# Nanobody substitutions against an RsbV-like protein

The starting design is a 116-residue nanobody (VHH) modelled against an RsbV-like protein from Actinomycetes, where it sits mainly on a helix and the loop that follows.

Target sequence: MAVSSTSTLVDRTDESPATFATRWLPPSTAVISAKGEIDAVNAAEFAQYALRHTAEAERVAVDLTDVEFFGTAGFSALTAVDQHCSATNTEWVLVPSKAVNRLLRICDPDSALHTCYSVAAALSTLNGKTPLLQLVTKSR

Starting nanobody: EVQLVESGGGLVQPGRSLTLSCAASGFTVGDWIMGWYRQAPGKQRELVAAIDGDEIVVADSVKGRFTISRDNAKNSIYLQMNSLRPEDTALYYCAAGPPGSRRWYWGQGTQVTVSS

Here is the predicted structure of the unmutated complex.
Amino acid sequence: MAVSSTSTLVDRTDESPATFATRWLPPSTAVISAKGEIDAVNAAEFAQYALRHTAEAERVAVDLTDVEFFGTAGFSALTAVDQHCSATNTEWVLVPSKAVNRLLRICDPDSALHTCYSVAAALSTLNGKTPLLQLVTKSR
Amino acid sequence: EVQLVESGGGLVQPGRSLTLSCAASGFTVGDWIMGWYRQAPGKQRELVAAIDGDEIVVADSVKGRFTISRDNAKNSIYLQMNSLRPEDTALYYCAAGPPGSRRWYWGQGTQVTVSS
């Protein structure tokens, strides 16, 4: 989902409560980001976006630091990512915002999902167990 | 000493209702996150509903059927369970989360069995 900052036309597409983006970092690391609100309206879209980009990476950080609202449907999306990563032996870590952390405390009381306080910490954790690989620039 | 005592579980027929109660001591329920969780045999423990101040979180699987409430005067929370289904069969736990911590205190649980 792209953010449009210049459109003056009546859009056939309803505005999305969130935007998603992916950054590619060597070696074979994806940083999947979301900004805004994730609820029942868009949780399936978030899940589909995250799963598509997770499938392309060996290590994944899911950066939700700019997520201002996160509901139980969003947690279900993270559970889907966790199940996919477990099945494919993809190492992943979540970087929650305050809103996401609050919901995780409630929905994930046994702390099954691994989190870091920042993207930098997440990348350090992921890279600390990664073999050295030749850098590969991925195009969209 | 933090204590949580659940009651109200039992055997009920599908489509019926049941109310669970959790009496808390050692803290003020309005100051902590309070919630109901459940664990069916062979499954992981999952959220049913939680209350944090004026905010309520309800699992998608029970939205529209289950309602959490808090009574500050009785230092208790409740779970109203309507339109019960066999898949609601589980051990139901009351849980409490102090502010500023990820720690949870758990009750012993009360069994709910939904069966013909």
């Amino acid at each position: 989902m792209a953010v449009s900052s210049t459109s003056t036309l009546v859009d056939r597409t309803d505005e999305s409560p969130a935007t998603f983006a992916t950054r590619w970092l060597p070696p074979s690391t994806a940083v999947i980001s979301a900004k805004g609100e994730i609820d029942a309206v868009n949780a399936a879209e978030f899940a589909q976006y995250a799963l598509r980009h997770t499938a392309e990476a060996e290590r994944v950080a899911v950066d939700l630091t700019d997520v201002e609202f996160f509901g139980t449907a969003g947690f279900s999306a993270l559970t889907a990512v966790d199940q996919h990563c477990s099945a494919t032996n993809t190492e992943w870590v979540l970087v929650p915002s305050k809103a996401v952390n609050r919901l995780l405390r409630i929905c994930d009381p046994d702390s099954a999902l691994h989190t870091c306080y920042s993207v930098a910490a997440a990348l350090s954790t992921l890279n600390g167990k990664t073999p050295l690989l030749q850098l590969v620039t991925k195009s969209r | 000493e933090v204590q949580l005592v659940e009651s109200g579980g039992g055997l009920v027929q599908p489509g019926r209702s049941l109310t669970l109660s959790c009496a808390a001591s050692g803290f003020t329920v309005g100051d902590w996150i309070m919630g109901w969780y459940r664990q069916a045999p062979g499954k992981q423990r999952e959220l049913v509903a939680a209350i944090d101040g004026d905010e309520i979180v309800v699992a998608d699987s029970v939205k529209g059927r289950f309602t959490i409430s808090r009574d500050n005067a009785k230092n208790s929370i409740y779970l109203q369970m309507n339109s019960l289904r066999p898949e609601d069969t589980a051990l139901y736990y009351c849980a409490a989360g102090p502010p500023g911590s990820r720690r949870w205190y758990w009750g012993q649980g009360t069994q709910v069995t939904v069966s013909s």

Numbering is sequential along each chain, with no antibody scheme. The binder's CDR3 gathers around target R105, hydrogen bonding to it through W104 and the backbones of G97, P98, S101 and R103, while I33 of CDR1 rests against it. Framework residues Y37, L47 and W106 cover a nonpolar patch formed by target I106, C107 and P109, and V57 of CDR2 also meets I106. Salt bridges link binder D52 to target R102 and binder R45 to target D110, and binder D60 hydrogen bonds to target T72.

All structures and effects here are computed, not measured, with each effect inferred by comparing predicted interfaces. Each variant is made from, and judged against, the best design so far, called the parent.

## D52Y

What happens when tyrosine replaces D52 in the binder's CDR2?

Result: Predicted affinity is far lower. Aspartate pairs with target R102, whereas the variant cannot be placed reliably on the target. Losing the negative charge is a likely cause, and the ring's bulk may add to it.

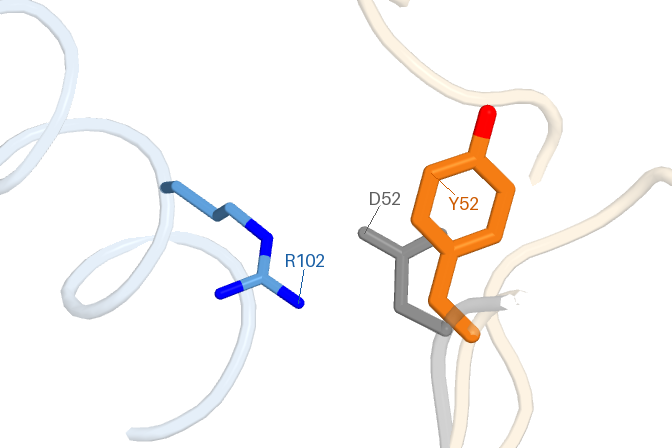
D52Y overlaid on the parent's pose near target R102, with the old side chain gray, the new one orange and the target blue. Only one of the repeated predictions is pictured each time, with dashes for its possible hydrogen bonds; the text follows the consensus of the predictions, so the two can differ.

## W104F

Can phenylalanine stand in for W104 in CDR3?

Result: The variant ranks far lower. Tryptophan lies against target R105 and P109 and hydrogen bonds to the R105 backbone. Phenylalanine is smaller and lacks the ring NH, which may be why no dependable pose emerges.

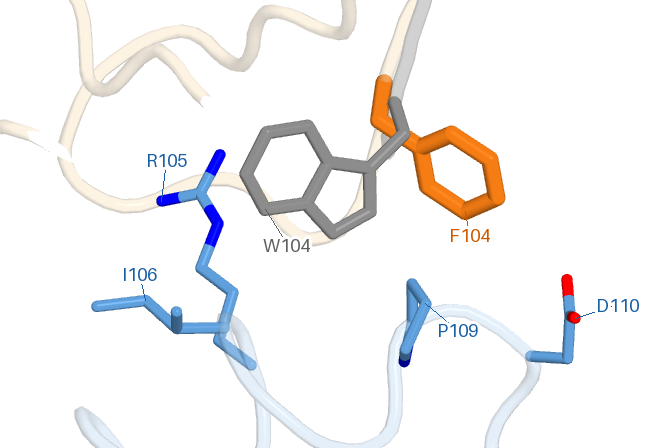
W104F laid onto the parent's pose, with target R105, I106, P109 and D110.

## G97Y

How does tyrosine fare in place of G97 in CDR3?

Result: Predicted binding is improved, and G97Y is carried forward. Glycine offers target R105 only a backbone hydrogen bond, while tyrosine both bonds to it and packs against it. This apparently outweighs the loss of the contacts that binder I33, P98 and S101 made with that arginine.

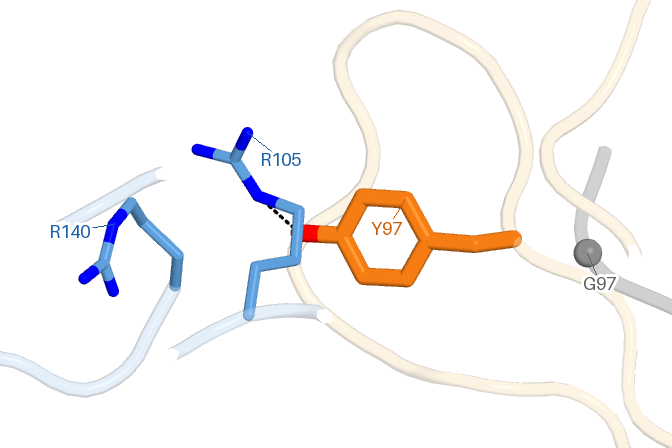
G97Y with target R105 and R140.

## V57F

What does a phenylalanine do at V57 in CDR2?

Result: Predicted binding is essentially unchanged, so the parent keeps valine. Both side chains contact target I106, and the ring also reaches L103, but the wider contact brings no clear advantage in this parent.

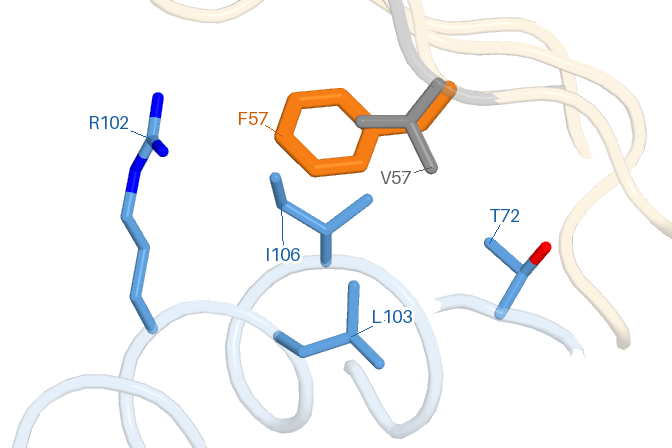
V57F among target T72, R102, L103 and I106.

## V58H

What if the neighbouring V58 becomes histidine?

Result: The substitution is predicted to be very harmful. Valine only grazes target T72, yet with histidine the binder's placement becomes uncertain. So slight a contact does not explain so large a drop.

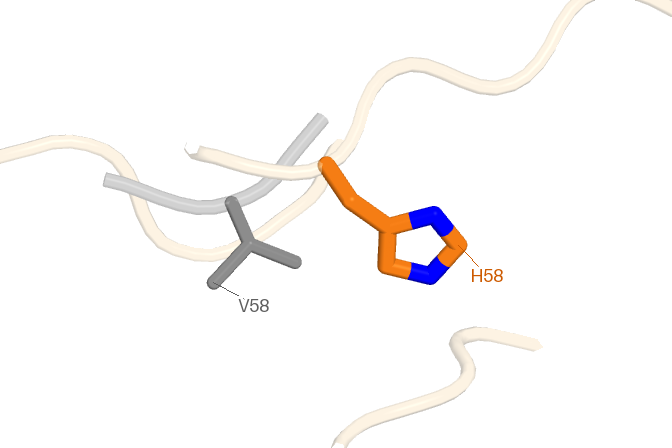
V58H, with no target residue near enough to draw.

## R102D

What follows from reversing the charge of the binder's own R102, in CDR3?

Result: Predicted affinity is higher, and R102D joins G97Y in the parent. Neither residue keeps a steady contact with the target, so contacts offer no explanation. One possibility is that a less positive CDR3 better suits a site bearing target R102 and R105.

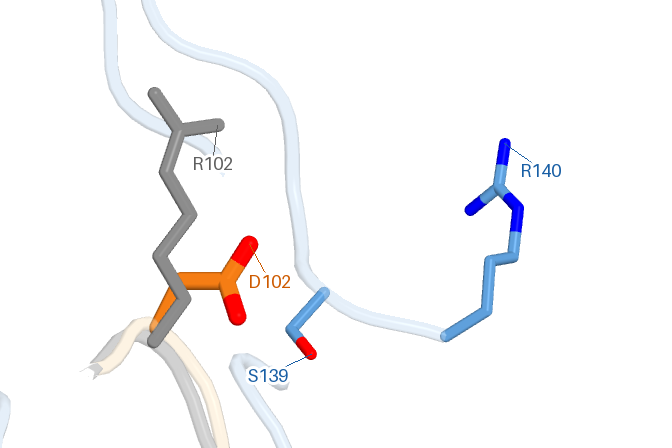
Binder R102D with target S139 and R140.

## Y97H

How does histidine compare with the tyrosine now at binder position 97?

Result: It ranks lower. Histidine still lies against target R105 but lacks tyrosine's hydrogen bond to it, and binder W104 loses its bond to the R105 backbone. The shorter side chain may be unable to pack and bond at once.

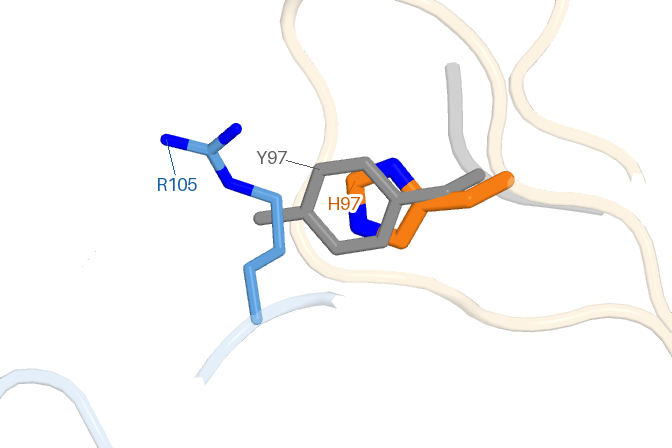
Y97H beside target R105.

## Y97E

And what about glutamate at the same position?

Result: Predicted binding is reduced. Glutamate forms a salt bridge with target R105, and binder K63 gains a hydrogen bond to target T72. However, the ring's packing disappears, as does the bond from binder W104 to the R105 backbone. Charge pairing seems a poor trade for what tyrosine provides.

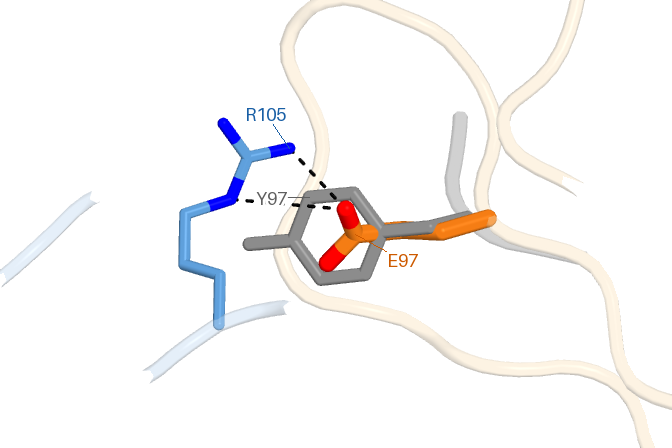
Y97E beside target R105.

## V57A

What is the effect of trimming V57 in CDR2 to alanine?

Result: Predicted affinity is much lower. Valine rests on target I106, while the alanine variant finds no convincing pose. A lone methyl group is probably too small to cover this nonpolar part of the helix.

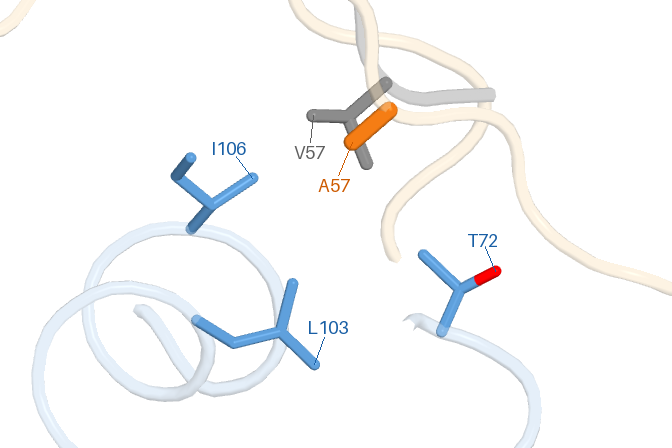
V57A with target T72, L103 and I106.

## W104E

How does the design respond to glutamate at W104 in CDR3?

Result: The modelled interface deteriorates sharply. Tryptophan's hydrogen bond to the target R105 backbone and its packing against P109 vanish, glutamate makes no lasting contact, and the nanobody sits differently. An acidic group is presumably a poor partner for a proline ring and a backbone carbonyl.

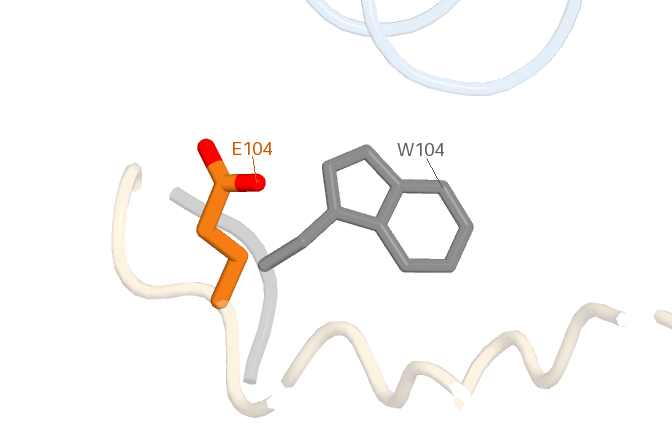
W104E with the parent laid onto the new pose and no target residue close enough to draw.

## D52N

Can asparagine take the place of D52 in CDR2?

Result: Predicted binding is greatly reduced. The parent has a salt bridge to target R102, and the variant has no trustworthy pose. Because asparagine is nearly the size of aspartate but neutral, this points to charge more clearly than D52Y does.

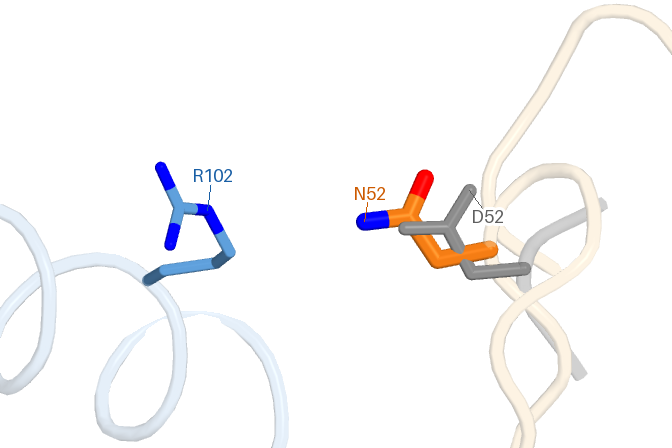
D52N near target R102.

## V57F with R102D in the parent

What does V57F do in the current parent?

Result: This time it is predicted to be helpful, and it is carried forward. Where valine meets target I106, phenylalanine now spans T72, L103 and I106. The T72 contact, absent in the earlier attempt, may account for the gain. The two parents differ only by R102D, so a substitution's ranking can evidently depend on its background.

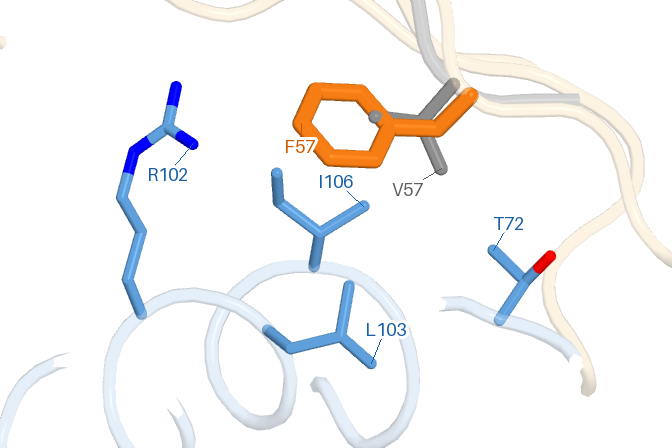
V57F in the current parent, with target T72, R102, L103 and I106.

## Y97W

How does the larger ring of tryptophan do at Y97 in CDR3?

Result: The variant ranks lower. Packing against target R105 remains, but the hydrogen bond goes. Together with the glycine, histidine and glutamate results, this suggests that tyrosine is favored for supplying both.

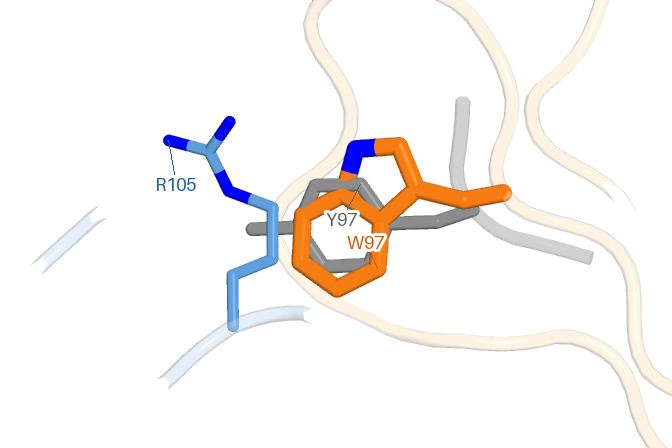
Y97W beside target R105.

## V58T

What happens with threonine at V58 in CDR2?

Result: The substitution is predicted to be harmless but no clear gain, so valine stays. In this parent, position 58 hydrogen bonds to target T72 through its backbone, and threonine preserves that bond. Unlike histidine, it shares valine's small, branched shape, which may be why it is tolerated.

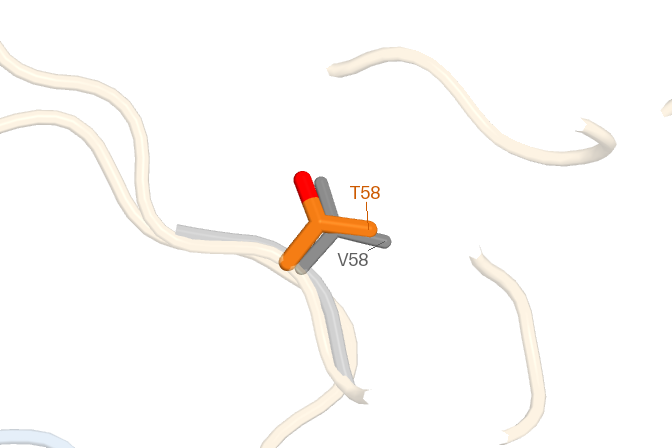
V58T, with no target residue within drawing range.

## A50L

What comes of enlarging A50 in CDR2 to leucine?

Result: Predicted affinity falls steeply. Alanine just brushes target I106, and the leucine variant cannot be positioned with confidence. A light contact need not mean spare room, and leucine may crowd the target helix or nearby binder residues.

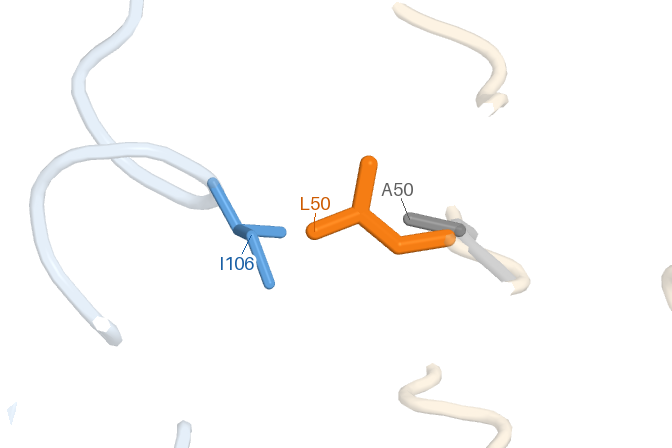
A50L overlaid on the parent's pose, with target I106.

## W104V

How does valine serve in place of W104 in CDR3?

Result: It is predicted to be very harmful, and no reliable pose is found. Although nonpolar, valine's side chain cannot hydrogen bond to the target R105 backbone and is probably too short to cover P109 as tryptophan does.

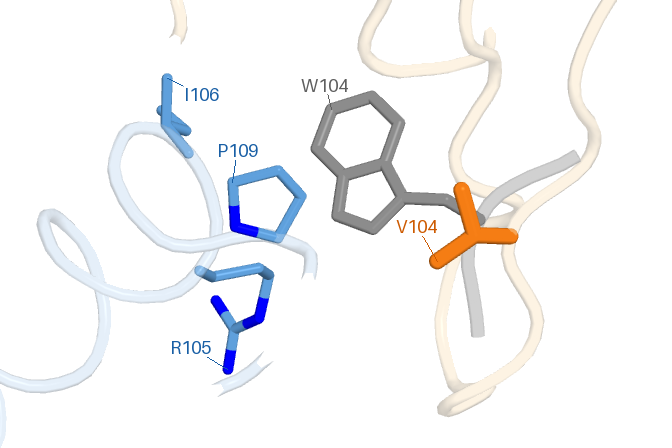
W104V laid onto the parent's pose, with target R105, I106 and P109.

## W104Y

What about tyrosine at that position?

Result: This variant ranks far lower, with its placement again uncertain. Tyrosine is aromatic and can donate a hydrogen bond, but from a different spot. Tryptophan's geometry seems to be what lets it reach the target R105 backbone while resting on P109.

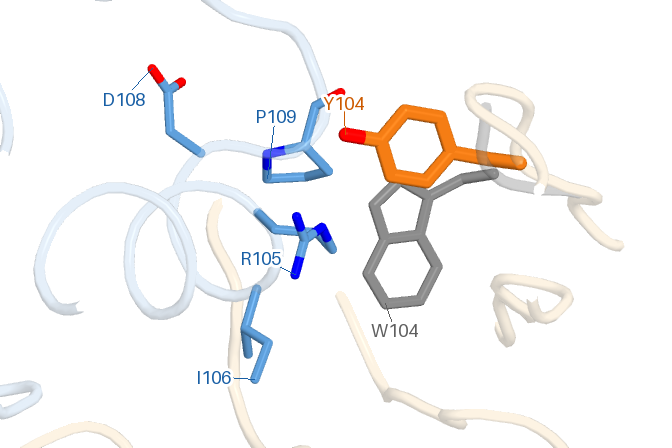
W104Y laid onto the parent's pose, with target R105, I106, D108 and P109.

## G97Y+R102D+V57F

The best design of the series carries G97Y+R102D+V57F. It ranks far higher than the start, and its interface is predicted with moderate confidence.

Final nanobody: EVQLVESGGGLVQPGRSLTLSCAASGFTVGDWIMGWYRQAPGKQRELVAAIDGDEIFVADSVKGRFTISRDNAKNSIYLQMNSLRPEDTALYYCAAYPPGSDRWYWGQGTQVTVSS

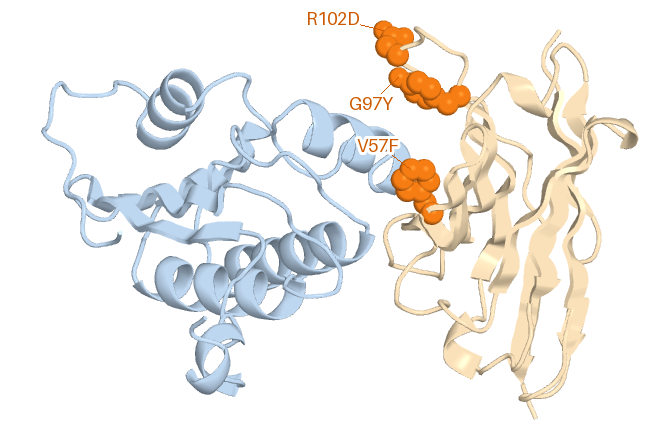
The whole final complex, with the target pale blue, the binder pale orange and the side chains of G97Y+R102D+V57F as orange spheres.

## What does this target want from a binder?

The predictions favor aromatic side chains that also hydrogen bond around target R105: tyrosine at binder position 97 and, especially, tryptophan at 104. They also favor negative charge facing target R102, supplied by binder D52 and, in the final model, E55. Aspartate is preferred to arginine at binder position 102, despite making no steady contact.

Binder position 57 is best filled by a sizeable nonpolar side chain, with phenylalanine covering target T72, L103 and I106. Binder Y37, L47 and W106 complete the packing over target I106, C107 and P109. Binder R45 pairs with target D110, and binder D60 meets target A73 and S76, though none of these framework positions is varied here.

The predictions argue against neutralizing binder D52, replacing Y97 or W104, shrinking position 57, or putting bulkier residues at 50 and 58, where alanine and a small branched side chain, respectively, fit the modelled interface.